# Nanobody substitutions against an HxlR family regulator

Our target was an HxlR family transcriptional regulator from Bacteroidota.

Target sequence: MPFTHHNGPKPTPAQCYNKLNAAGDALYVIGGKWRLRIIIALAEGHKRFNEIQRAIHGISARVLSNELKELEINGFLIRKVYTDFPVSIEYELTPYSDTLSPVIESLISWGEMHRQTIMHSEKPEAIATPVLEEIL

Starting nanobody, numbered sequentially along the chain: EVQLVESGGGLVQPGGSLTLSCAASGFTDDVYIMAWYRQAPGKKRELVAGIDHDGMIAYDDSVKGRFTISRDNAKNSVYLQMNSLRAEDTAVYYCARQSLLDSRPTPYVWGQGTLVTVSS

Predicted starting complex, target first:
């Protein structure tokens, strides 16, 4: 539904309030600079702490540790401990994290489109008609 | 300089208890595992218990319910409370530290070991 071309009935105050609350709940749990990128890294097969950190440019070890703990508390991942010699820890997404797949796909698609728009903002001819050369 | 120093080993009768201590000094990493390993004569070194920087704990199945690992961050120390000791618990116990930032899983610092002997 385009926001700028909405032709349907105006939402009620209750419908507006419910949408804002739902968006707020989502952002409270999965918002921020790092959480969805960590989920993407885990979905791509990174399992150990150092692998995840290297996959996410610019995240510090302290921040990653805190974010992994929060994602675990919120039920998106578990910490698996392997007691063979030597002890190791792997992070694994829970089945509940699959509910985020459409959100992540939409986020990536929009991000790619937005980047393309910014990179080509100085090229109006990229969208212009081919007949601008001659009118007579 | 980084160092791990174990203490608390000794001779104890079956069914007895001991507390091992591991004092850590000089470490600056925030993301790690501290673990107790043991090695009986003629056997490979094996995990006993581990605790990570967040307090996540794991035990080998052979010691679950008898051993308890704990940590005192103010003293930079890790402890192993060993109860209901058995003859098969006789080993040299090593404290070890593994950085979760290292791509190699092997602990990078080991203590010197402390001997635990369980004998009647």
């Amino acid at each position: 539904m385009p926001f700028t071309h909405h032709n349907g009935p105006k939402p009620t105050p209750a419908q507006c309030y419910n949408k804002l609350n739902a968006a707020g709940d989502a952002l409270y749990v999965i918002g921020g600079k790092w959480r969805l990128r960590i989920i993407i890294a885990l979905a791509e097969g990174h399992k150990r702490f150092n692998e995840i950190q290297r996959a996410i440019h610019g995240i510090s070890a302290r921040v990653l540790s805190n974010e992994l703990k929060e994602l675990e508390i919120n039920g998106f991942l578990i910490r698996k401990v392997y007691t063979d010699f030597p002890v190791s820890i792997e992070y694994e997404l829970t089945p509940y994290s699959d509910t985020l797949s459409p959100v992540i796909e939409s986020l990536i698609s929009w991000g790619e489109m937005h980047r393309q728009t910014i990179m080509h903002s100085e090229k109006p001819e990229a969208i212009a008609t081919p007949v601008l050369e001659e009118i007579l | 300089e980084v160092q791990l120093v174990e203490s608390g080993g000794g001779l104890v009768q079956p069914g007895g208890s001991l507390t091992l201590s591991c004092a850590a000094s000089g470490f600056t990493d925030d993301v790690y595992i501290m673990a107790w390993y043991r090695q009986a004569p003629g056997k490979k070194r094996e995990l006993v218990a581990g605790i990570d920087h967040d307090g996540m704990i794991a035990y080998d199945d052979s010691v679950k319910g008898r051993f308890t690992i704990s940590r005192d961050n103010a003293k930079n120390s890790v402890y192993l409370q060993m109860n209901s000791l058995r003859a098969e618990d006789t080993a040299v116990y090593y404290c070890a530290r593994q950085s979760l930032l290292d791509s190699r899983p092997t602990p990078y610092v080991w203590g010197q070991g402390t001997l635990v002997t369980v004998s009647s």

All the structures and binding effects that follow were predicted by computation, and none was measured.

## Trial 1: D52E

Let's begin with the binder's CDR2, where D52 formed a salt bridge with target R79 and rested against target I89. With D52E, the design ranked higher and became the template, the best design so far and the basis for further substitutions.

E52 kept both contacts. Nearby, binder H53 settled against target S65, while binder D54 lost its packing against R79 but kept its salt bridge. The longer acid may have let the loop sit more comfortably.

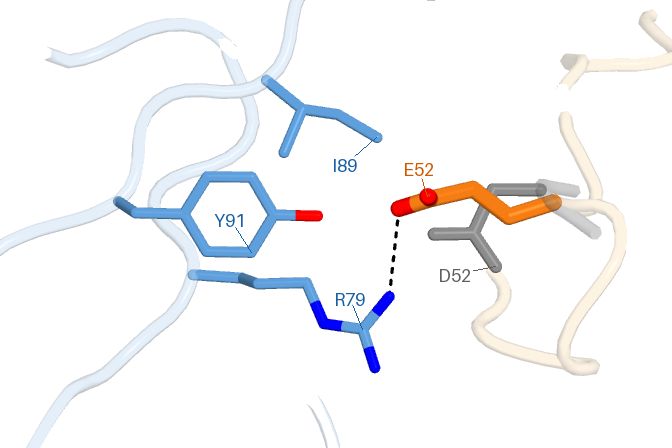
D52E beside target R79, I89 and Y91, with the old side chain gray, the new one orange and target residues blue. In every panel, a dashed line is a polar contact in that particular model; the text counts only contacts that most of the models share.

## Trial 2: S103T

S103T added a methyl group to a CDR3 serine that only grazed target R48 and N50. This variant ranked lower, so serine stayed.

T103 gained a backbone hydrogen bond to R48, so the contacts did not explain the decline. Perhaps a side chain branching so near the backbone suited this loop poorly.

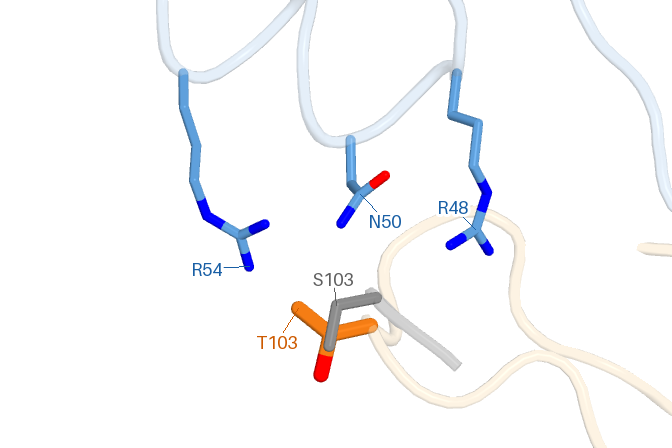
S103T with target R48, N50 and R54.

## Trial 3: H53S

In CDR2, H53S shortened a histidine that lay against target S65 and hydrogen-bonded to it. The result was expected to be a much weaker binder and was set aside.

The nanobody could no longer be placed reliably on the target. Serine can form hydrogen bonds too, but it probably lacked the ring's reach and surface.

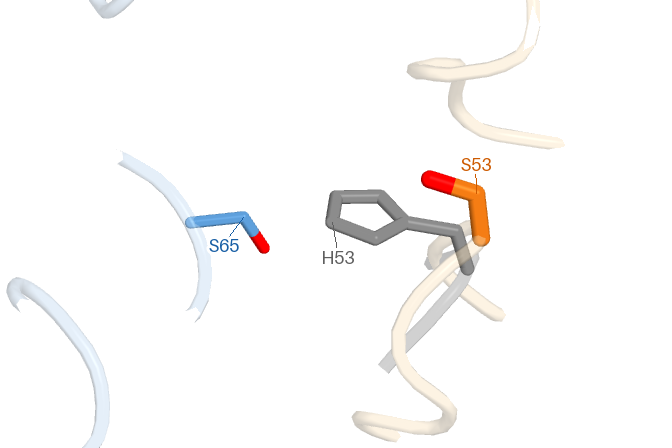
H53S with target S65.

## Trial 4: A58M

A58M lengthened a small CDR2 residue that touched V81 on a target strand. The design ranked below the template, which kept its alanine.

Methionine reached both V81 and V87 of the target. Notice that more contact did not mean a better design: fitting a long, flexible chain here may have cost more than it returned.

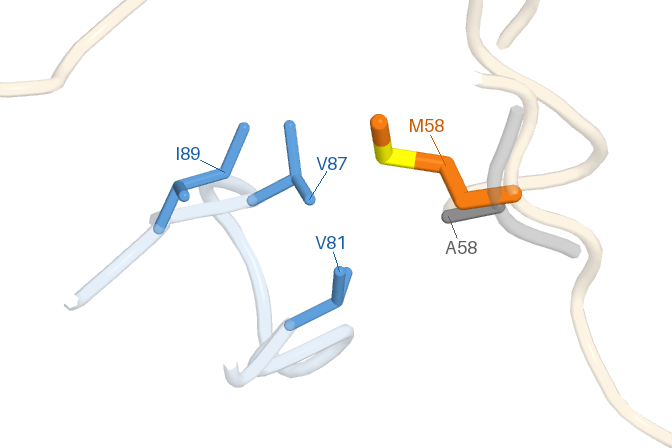
A58M with target V81, V87 and I89.

## Trial 5: D30G

Over in CDR1, D30G removed an aspartate that formed a salt bridge with R62 on a target helix. The ranking fell steeply, and the substitution was dropped.

No dependable model of the complex emerged. Losing the charge pair was one plausible cause, though glycine may also have loosened the loop.

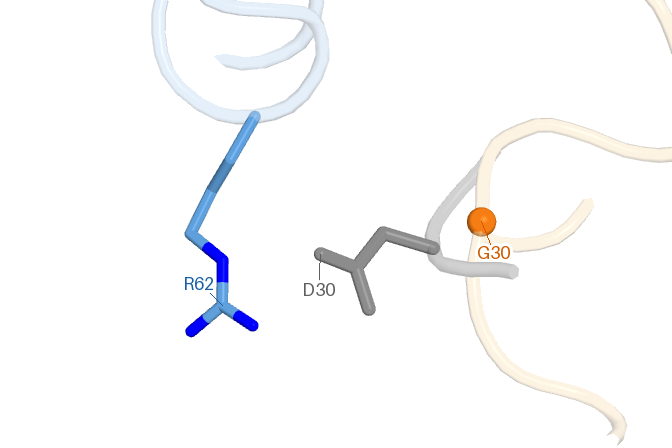
D30G with target R62.

## Trial 6: I33F

I33F put an aromatic ring in place of a CDR1 isoleucine nestled against target V87 and I89. A weaker binder was predicted, and isoleucine remained.

F33 touched the same residues, but look at the binder's framework. Y37 gained packing against target V87 while losing its hydrogen bond to that residue's backbone and its contact with target P86. Binder R45 also lost target F85. The larger ring probably displaced the neighbouring interface.

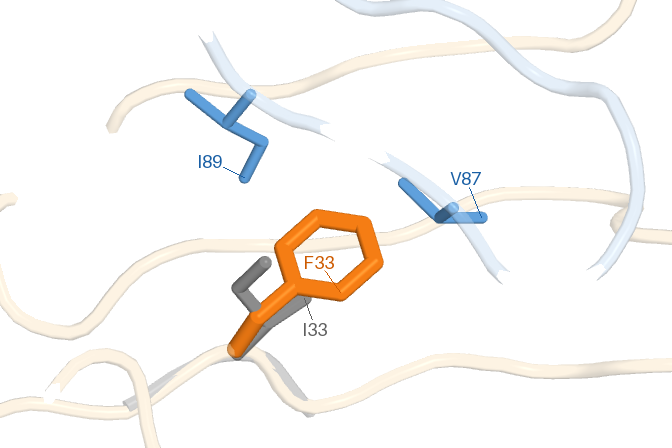
I33F with target V87 and I89.

## Trial 7: L100Y

L100Y changed a CDR3 leucine that leaned on target F49 and shared a backbone-to-backbone hydrogen bond with target N50. It ranked far lower and went no further.

The binding arrangement became uncertain. A bulkier, polar-tipped ring may not have fitted beside F49 while letting the backbones meet.

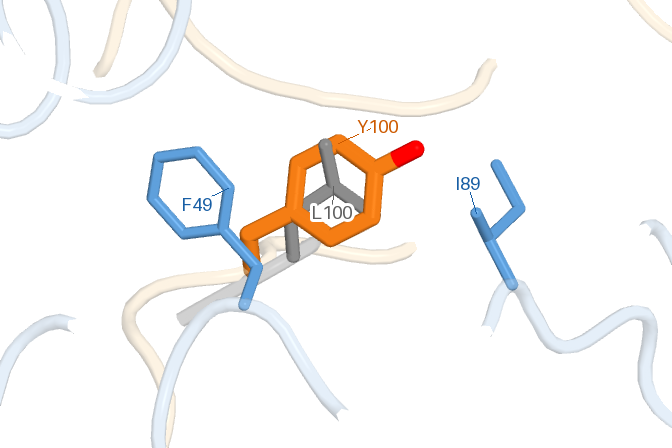
L100Y with target F49 and I89.

## Trial 8: I33D

Back in CDR1, I33D placed an acid where isoleucine met target V87 and I89. This design was expected to bind far more weakly, and the template stood.

There was no trustworthy complex to inspect, but burying a charge against hydrophobic side chains is usually costly. Together with I33F, this suggested that the site needed both a nonpolar surface and a suitable shape.

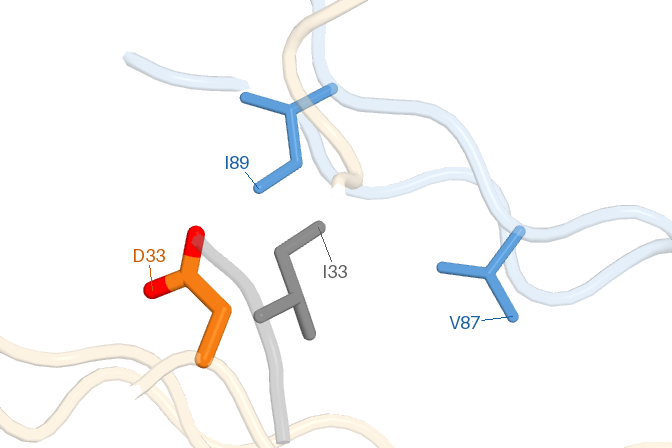
I33D with target V87 and I89.

## Trial 9: Q98W

Q98 in CDR3 hydrogen-bonded to the backbone of target V87, and Q98W exchanged its amide for an indole. The variant landed far below the template and was discarded.

Its position on the target was unresolved. Tryptophan probably could not reproduce the hydrogen bond's geometry, and may have crowded the target loop.

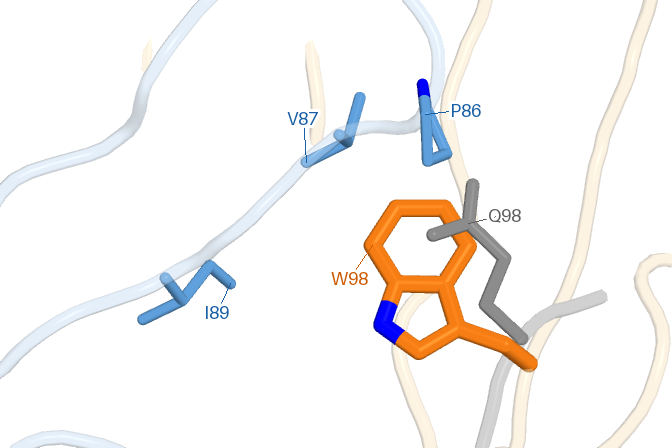
Q98W with target P86, V87 and I89.

## Trial 10: S103P

S103P replaced the CDR3 serine that skimmed target R48 and N50. The design ranked higher, and proline joined E52 in the template.

P103 made a backbone hydrogen bond to R48. Recall that threonine did so too and ranked lower, so that bond alone could not account for the gain. Proline restricts the backbone and may have held the loop in a favorable shape.

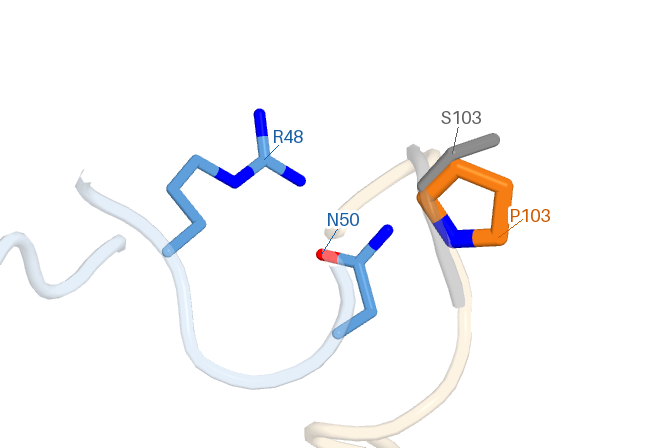
S103P with target R48 and N50.

## Trial 11: T106E

Further along CDR3, T106E introduced a charge where threonine made only glancing contact with target P86. Expected to be a stronger binder, this variant became the template.

E106 stayed just as marginal to P86, so the contacts offered no explanation. Glutamate may simply have suited a position at the water-exposed edge of the interface.

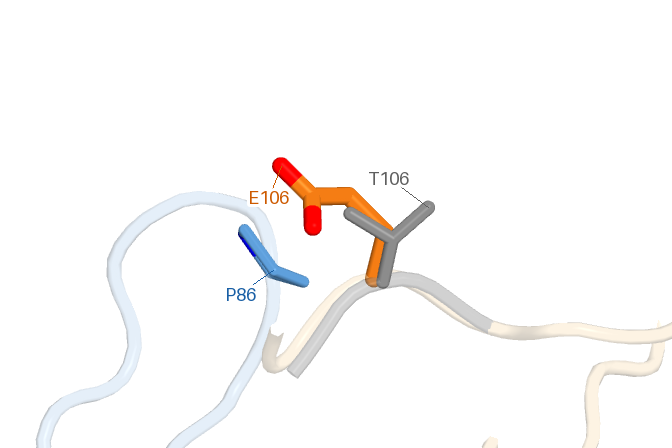
T106E with target P86.

## Trial 12: E106W

E106W then swapped that glutamate, still on the fringe of target P86, for tryptophan. The design ranked much lower, and glutamate was retained.

W106 lay against target F85, which in the template already met binder Y37, R45 and W110. Those contacts were not lost, so the cause was unclear, although accommodating the large ring might have strained CDR3.

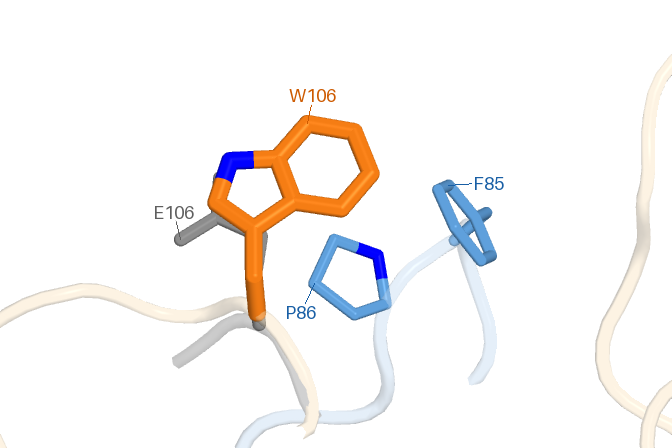
E106W with target F85 and P86.

## Trial 13: L101F

L101F enlarged a CDR3 leucine tucked against F49 and A61, both on target helices. The prediction was for a far weaker binder, so leucine stayed.

No convincing bound structure was found. Since both side chains are hydrophobic, the likely problem was shape, with a rigid ring fitting poorly where leucine had sat.

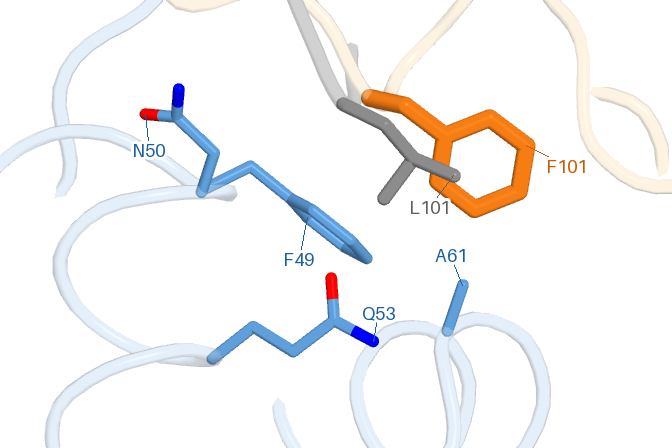
L101F with target F49, N50, Q53 and A61.

## Trial 14: P103E

P103E put an acid in place of the CDR3 proline whose backbone hydrogen-bonded to target R48. The ranking was essentially unchanged, and the template kept proline.

E103 preserved that bond and added a salt bridge with target R54, while binder D102 gained a backbone hydrogen bond to target N50. These gains may have roughly offset the loss of proline's rigidity.

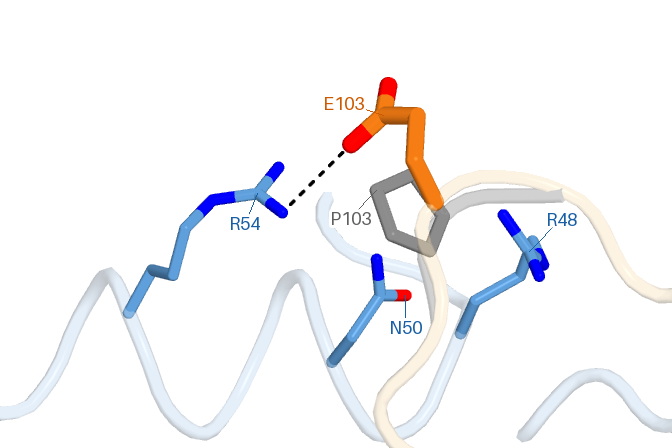
P103E with target R48, N50 and R54.

## Trial 15: Q98T

Q98T substituted a smaller polar residue for the CDR3 glutamine bonded to the backbone of target V87. It ranked far lower and was not carried forward.

T98 made no consistent contact with the target, probably because it was too short. With tryptophan also disfavored, the position appeared to need a slender side chain with glutamine's reach.

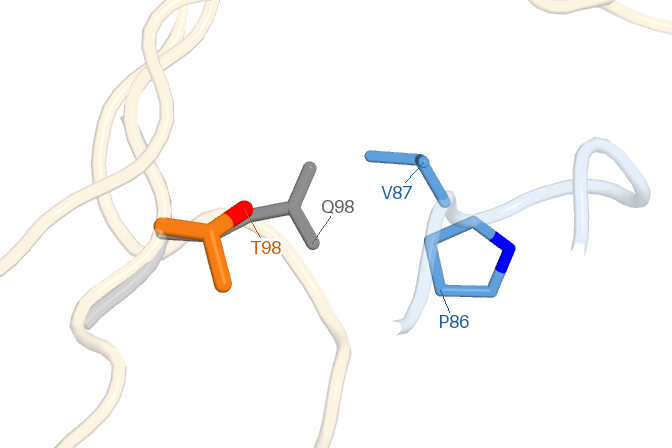
Q98T with target P86 and V87.

## Trial 16: D102S

D102S removed the charge from a CDR3 residue that made a backbone hydrogen bond to target R48. The variant ranked about level with the template, which was left as it was.

S102 only brushed target R48 and N50, suggesting that neither the acid nor that hydrogen bond contributed much.

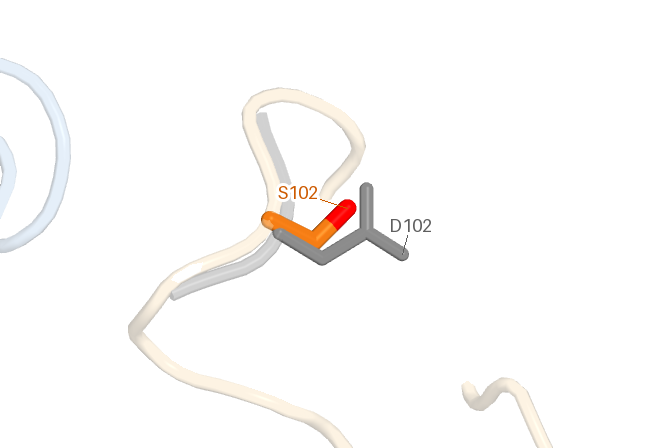
D102S, with no target residue close enough to be drawn.

## What the predictions favored

The best design overall was D52E+S103P+T106E, which ranked far higher than the starting nanobody and had a confidently predicted interface.

Its sequence: EVQLVESGGGLVQPGGSLTLSCAASGFTDDVYIMAWYRQAPGKKRELVAGIEHDGMIAYDDSVKGRFTISRDNAKNSVYLQMNSLRAEDTAVYYCARQSLLDPRPEPYVWGQGTLVTVSS

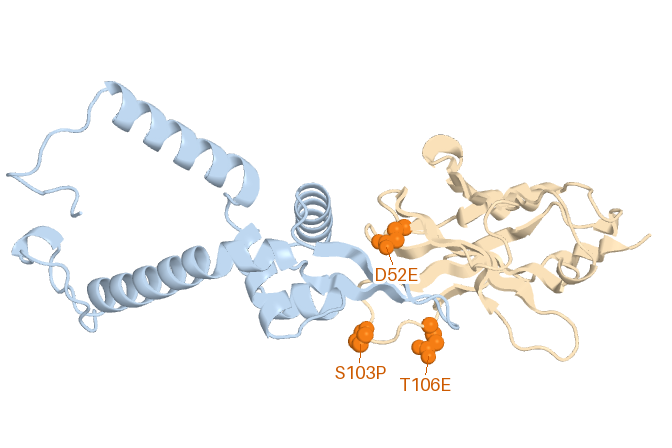
The final complex, with the target pale blue, the binder pale orange and the side chains of D52E+S103P+T106E as orange spheres.

So what did this target want from a binder? In the models, its hydrophobic stretch from V81 to I89 was covered by binder I33, M56, A58 and P105, along with framework residues Y37, R45, L47 and W110. Target F49 was met by binder V31, L100 and L101. Where these positions were varied, the predictions favored aliphatic side chains of matching size: isoleucine at 33, alanine at 58 and leucine at 100 and 101.

Among the binder's polar residues, they favored those with enough reach: E52 for target R79, H53 for target S65 and Q98 for the backbone of target V87. Aspartate was also preferred to glycine at 30, although its salt bridge with target R62 did not appear in every model. At the edge of CDR3, the predictions favored proline or glutamate at 103 and glutamate at 106, and accepted aspartate or serine at 102.

They argued against aromatic rings at binder positions 33, 98, 100, 101 and 106, an acid at 33, and shorter side chains at 53 and 98. Above all, they favored preserving the fit of the central contacts over adding bulk to touch more of the target.